The target is a DUF4241 domain-containing protein from Bacillota. Its site is built largely from loops and neighbouring helices, with a hydrophobic patch bordered by acidic side chains.

Target sequence: MYLNEPLLKAVSAGSAGRFLKEGESLRSQPLGELYLPTGKIVANDPCCLFEGTPFTRTVPPGSYPVNLWVWEGGGDKRVAFAGLRFREGAPVRFEMALLAGQDTAELSEDGFYGYGVDSGTGGFMDEQTFLRLTEGLEEWEGGIFSALDDALEKSYVDTYSAANVRLPDSEYNVAAFSSGWGDGGYPSYWGFDAEGQLCCLMTDFCILDL

Starting minibinder, 77 residues: GVDVDIEEVREAFRGYFPDRRYRGGEPPTEEEIEAAIRRLEDLLAEVERAARRNNTKEARILIRSIKMLIRKLERLR

Structure prediction before any mutation:
């Protein structure tokens, strides 16, 4: 099972310098909050919506900070990690975030379960937000998909883009961000503090150490 | 449900969004981008025909997703 716990700990603590080459940087970039009314988290490509199954762990309902860790090197700008913060505190242990029916015992040493990013855009949303996005008969013009497209285009610099977009007339929102080197499958990990409390969720976009 | 499979849509654009400049690959050519757009337009027409017979949730997701993908490919040109 692929789990780079030293890297995840260092990134979470803001001390990942030893994983960077000369001329590289990794900086924290807030992306607002994510509204989780059910606490069931869907990670997917919000431009495609092909996957809508939430992770097996549920967090208390609420709104939680979204943070990106943006890597820069050689004139390139990439989202290396994206995450949600559920509690203050530094995580000291991580475990792979799974969908129902996934079993880490079935993975090879370097294997992982991850969500598909089919158009180079990763994202987080509540399960209820996913249902709203997929059950409506909204027209493209003036709807959520055109708003997401516009916000991602407006933020675009080279291969970097990021947006936090609310659905019309609601508190439901989508956090969306470019996915490291583009399309692929990317793992997510729950982080726990020294007391064993769940404090974060982090997607590794495989920019560092892969 | 719809006759067009999600995997068929995925295959129409697989590999077009990795930025190969930084992994040692080449970006898609303008001709490759145009071919992917034409394939997605054909799939969109198929899903729209299916949706006229039965406007399922799956058909609506595919229509919206394919339109977004075409826009993203147009930006690569």

The target's patch includes C47, C48, L49, F50, L137 and F145, and its acidic border includes E51, D118, D149, E153 and D183. The binder meets it with helix 3, helix 1 and the loop after helix 1. All structures and outcomes here are computed predictions, not measurements.

The short version for R10H: likely worse binding. In helix 1, binder R10 forms salt bridges with target E51 and D118. Histidine is shorter and mostly neutral, so it probably cannot replace them, though the variant has no reliable pose to check. The start remains the working design.

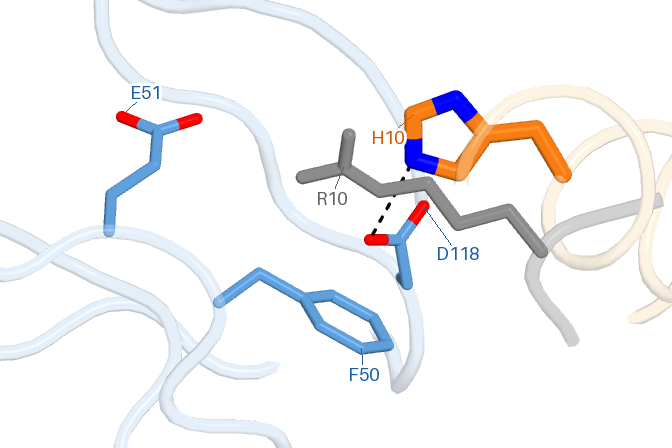
R10H beside target F50, E51 and D118, with the old side chain gray, the new one orange and target residues blue. Throughout, dashed lines are the polar contacts of just the one model drawn; a bond that most other predictions lack is treated as absent in the text.

The interface after R75Y is plausibly less stable. Binder R75, in helix 3, pairs with target D149 and E153. The variant cannot be placed with confidence, but losing a positive charge beside these acids is a reasonable explanation.

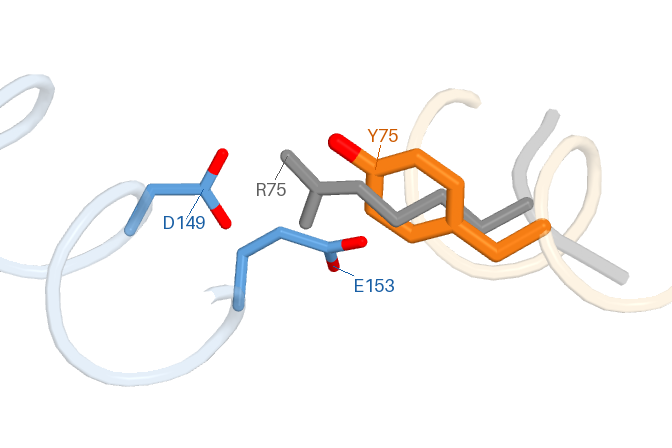
R75Y with target D149 and E153.

With R14Y/K57Y/R75L in the binder, predicted affinity falls. Beforehand, binder R14 grazes target D183, K57 hydrogen-bonds to target T134, and R75 holds its salt bridges. Removing three positive charges may suit this acidic site poorly, but the new pose is uncertain and no single edit can be blamed.

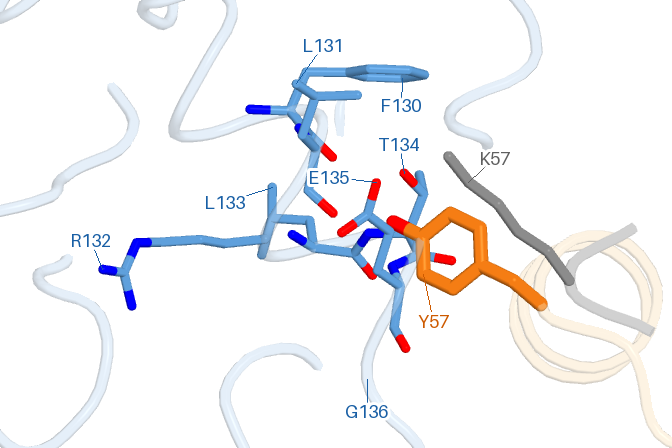
K57Y, laid onto the earlier design's pose, near target L131, T134 and E135.

There is reason to expect that F13I/L62A/R64Y makes binding far stronger. In helix 3, R64 lies against target L137 and F145 and hydrogen-bonds to the G136 backbone. Y64 keeps that packing, extends it to target C47, C48 and L49, and bonds to the P46 backbone instead. An aromatic ring with a polar tip seems well matched to this patch. Binder position 13 moves from target D118 to F50, while position 62 only brushes F50 before and after. Some packing is lost elsewhere, including binder Y22 on target W181. The edits share the credit, and all three enter the working design.

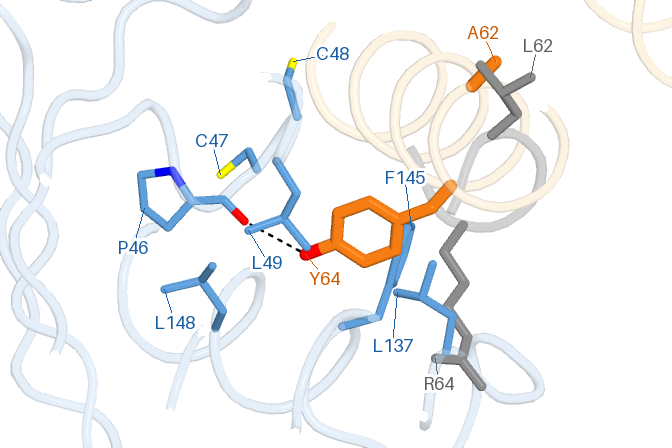
R64Y and L62A with target P46, C47, C48, L49, L137 and F145.

For P18F, the short version is likely no change. Binder P18, in the loop, has no steady partner, whereas F18 rests on target W181, G182 and D183, and its neighbours gain backbone hydrogen bonds. Binder I13 and I61 lose their packing on target F50, however, which may cancel the gain. The edit is not kept.

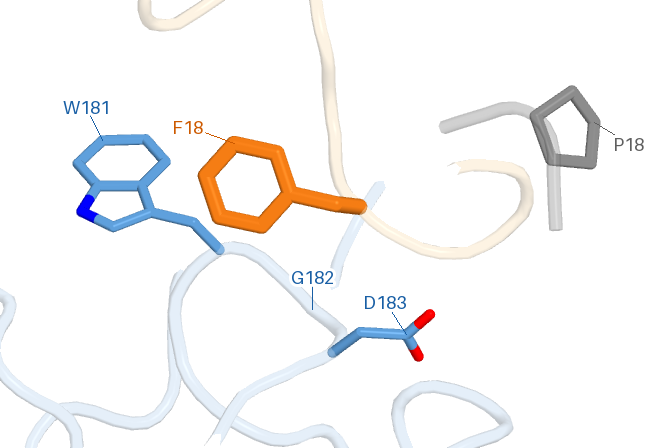
P18F with target W181, G182 and D183, the old binder laid onto the new pose.

After R23W, the interface is plausibly as stable as before. Binder R23 lies against target W181, and the tryptophan finds no lasting contact, suggesting that this loop interaction contributes little. R23 stays.

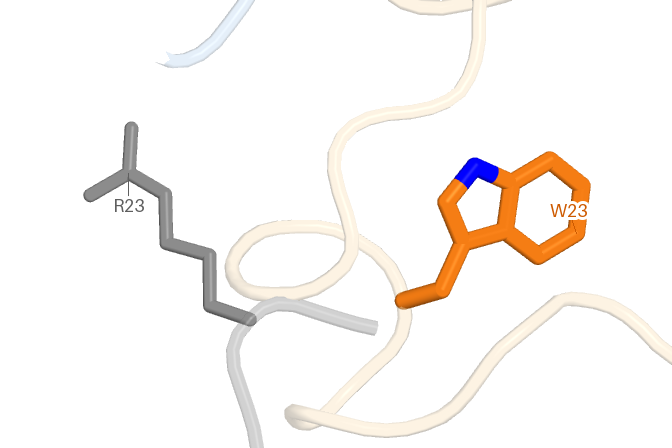
R23W, the old binder laid onto the new pose, with no target residue close enough to draw.

Putting M68W into the binder lowers predicted affinity. M68, in helix 3, touches target C47, F145 and D149. Tryptophan keeps these and adds W140 and L148, but binder K72 comes away from target S119. The bulky ring may disturb the fit nearby, though the contacts do not settle the cause.

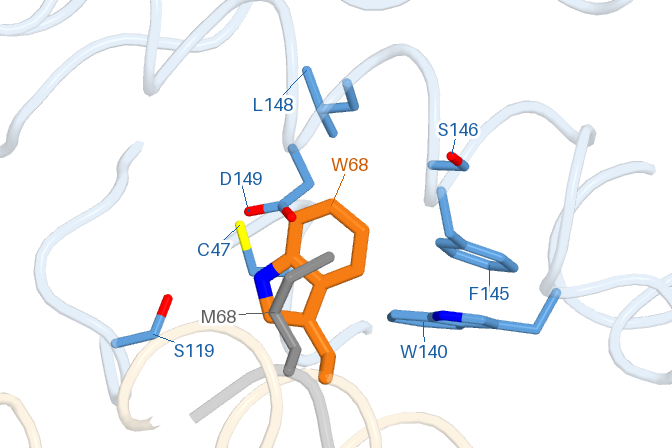
M68W among target C47, W140, F145, L148 and D149.

I61N is expected to make binding far weaker. In helix 3, I61 sits against target L49, F50, T134 and L137, and asparagine retains only T134 and L137. Binder I13 also leaves target F50, and binder K57 loses its hydrogen bond to T134. A polar amide is probably a poor cover for this hydrophobic surface.

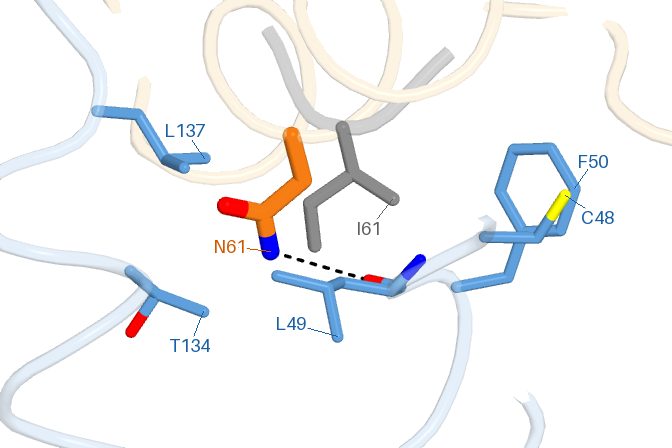
I61N with target L49, F50, T134 and L137.

In short, I61R likely binds far worse. Arginine hydrogen-bonds to the backbone of target L49 and F50, but gives up the isoleucine's packing on F50 and L137, and binder K57 loses its hold on target T134. New polar bonds apparently do not repay the loss of a compact nonpolar fit.

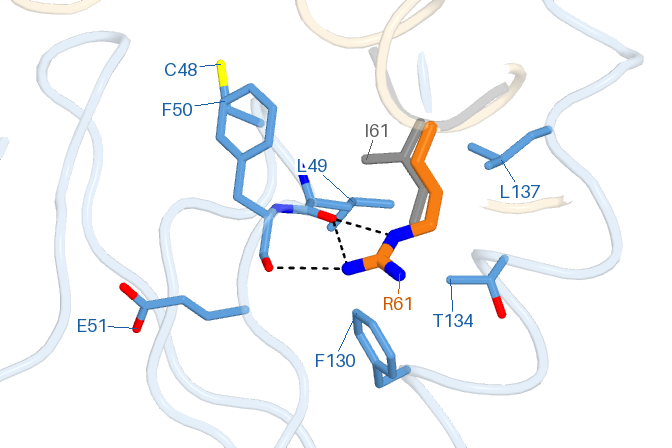
I61R with target L49, F50, T134 and L137.

The interface after D19Y/R23F/I61M is plausibly less stable. The loop edits give up a faint touch on target R78 and packing on W181, and neither ring finds a steady partner. Binder M61 keeps target T134 and L137 but loses L49 and F50. This hints that shape matters at 61 as well as hydrophobicity, although the edit is not tested alone.

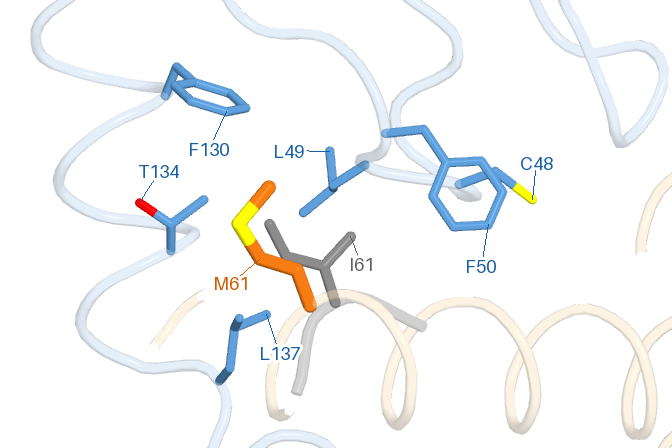
I61M with target L49, F50, T134 and L137.

When R10L/I13V/R20Q goes into the binder, modelled affinity falls. L10 still reaches target F50 but cannot form the arginine's salt bridges to E51 and D118, and the smaller V13 loses contact with F50. Binder position 20 has no steady contact either way, so the helix 1 edits are the likelier cause.

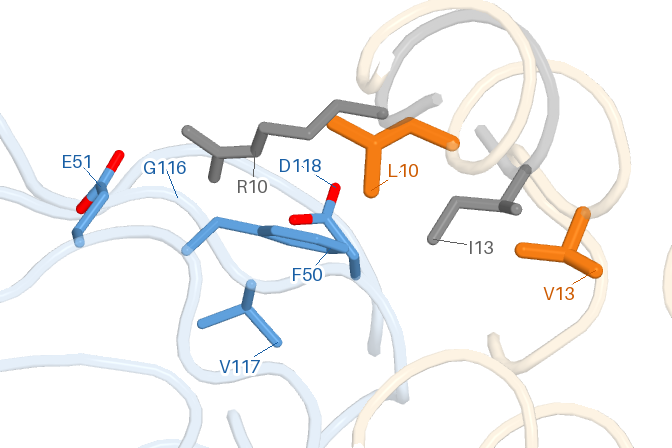
R10L and I13V with target F50, E51 and D118.

There is reason to expect weaker binding from R10K/Y64F/L76K. Binder K10 keeps the salt bridge to target E51 but not the one to D118. Lacking the hydroxyl, binder F64 loses the bond to the target P46 backbone, and its packing on C48 goes too. Position 76 only skims target Y156 in both designs. Either conservative swap could account for the decline.

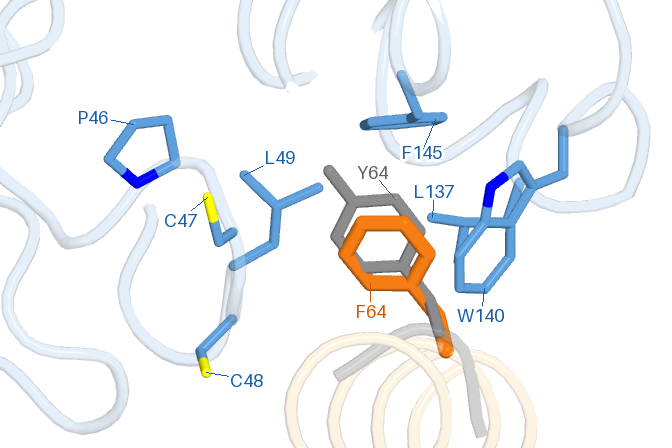
Y64F with target P46, C47, C48, L49, L137 and F145.

The short version for V9Y/S65M/L69R: likely far worse binding. Binder V9 touches target F50, and Y9 does not. M65 stays against target C48 and F50 without the serine's bond to the C48 backbone. R69 keeps the leucine's contact with target S119 and adds a salt bridge to D183 and a bond to the D118 backbone. Binder R10, I13 and I61 each lose some packing, so the larger side chains may be crowding the interface.

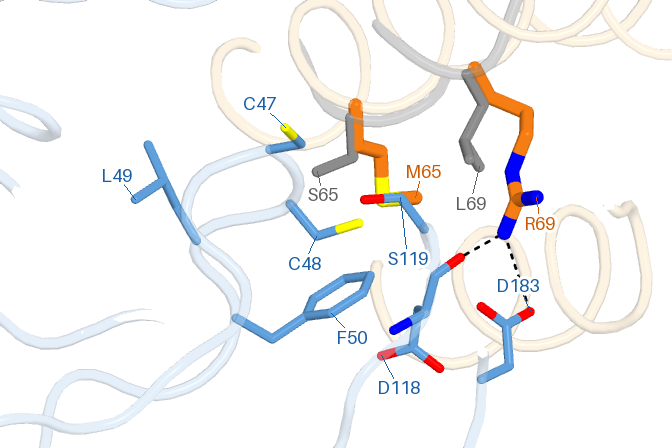
S65M and L69R with target C48, F50, D118, S119 and D183.

G1D plausibly leaves the interface as stable as before. The binder's first residue makes no lasting target contact as either glycine or aspartate, and the edit is not carried forward.

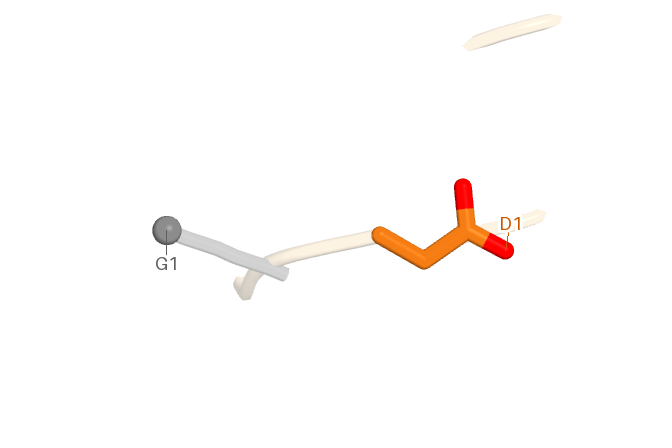
G1D, the old binder laid onto the new pose, with no target residue near enough to draw.

With A62Q, predicted affinity drops. Binder A62 sits at the edge of target F50, and glutamine makes no steady contact there. Binder R10 and I13 both lose their packing on F50, suggesting that the longer polar side chain unsettles helix 1. The working design keeps A62.

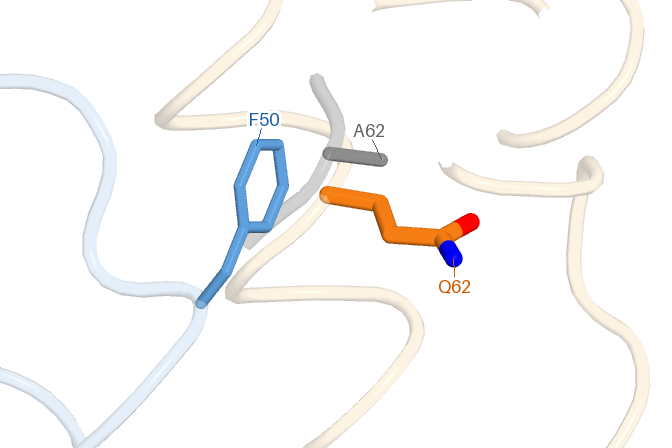
A62Q with target F50.

R71H is expected to make binding neither stronger nor weaker. In helix 3, R71 lies against target W140 and forms a salt bridge with D149. Histidine loses W140 but still touches D149 and hydrogen-bonds to it, which may be enough. R71 stays.

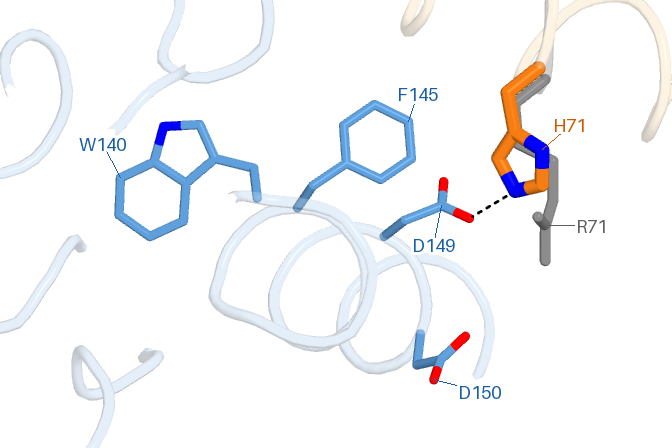
R71H with target W140, F145, D149 and D150.

For F17H, the short version is likely better binding. In the binder loop, F17 rests only on target S119. Histidine keeps that contact, adds G120, G182 and D183, and hydrogen-bonds to D183. A smaller, polar ring seems to suit this surface of backbone and polar groups. H17 joins the working design.

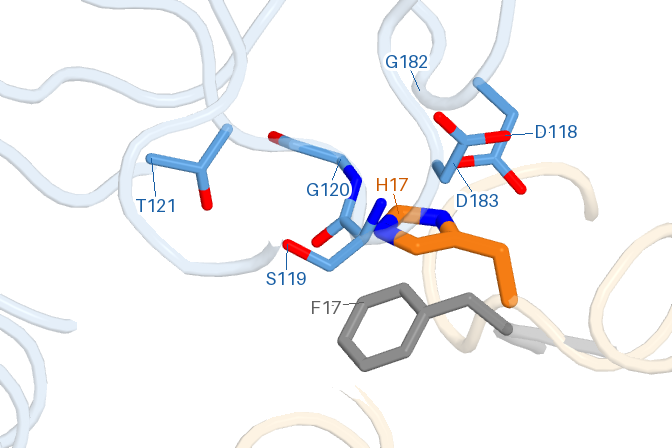
F17H with target S119, G120, G182 and D183.

The interface after S65A is plausibly more stable. In the working design, binder S65 lies against target C48 and F50 but no longer shows its earlier hydrogen bond. Alanine has the same partners, so the contacts alone do not explain the gain. It may avoid the cost of burying an unpaired hydroxyl. The edit is kept.

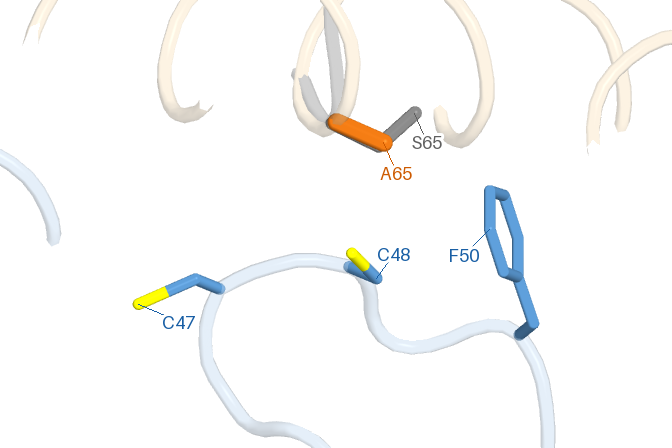
S65A with target C47, C48 and F50.

The best design overall carries F13I/F17H/L62A/R64Y/S65A. It has a confidently modelled interface and is predicted to bind far better than the start.

Final sequence: GVDVDIEEVREAIRGYHPDRRYRGGEPPTEEEIEAAIRRLEDLLAEVERAARRNNTKEARIAIYAIKMLIRKLERLR

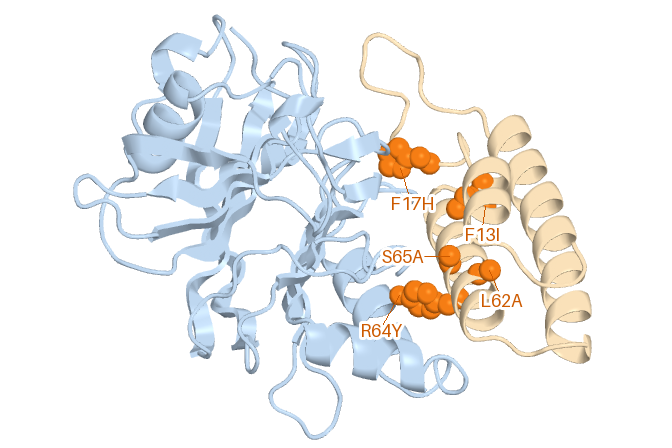
The whole final complex, target pale blue and binder pale orange, with side chains that differ from the start as orange spheres.

Against this target, the predictions favor a close, largely nonpolar fit along binder helix 3. That means isoleucine at 61 against target F50 and L137, alanine at 65 against C48 and F50, and methionine over tryptophan at 68. Alanine also fares better than glutamine at 62. Tyrosine at 64, bonded to the target P46 backbone, and isoleucine at 13, on target F50, belong to the favored set, though both were tested only alongside other edits.

Around that core, the predictions favor arginine at binder 10, facing target E51 and D118, and at 75, facing D149 and E153, with a hydrogen-bonding histidine at 17. They disfavor polar or charged residues at 61, loss of those arginines, and extra bulk in the middle of helix 3, even when it adds contacts. Binder positions 1, 18, 23 and 71 tolerate the single edits tried but show no predicted gain from them.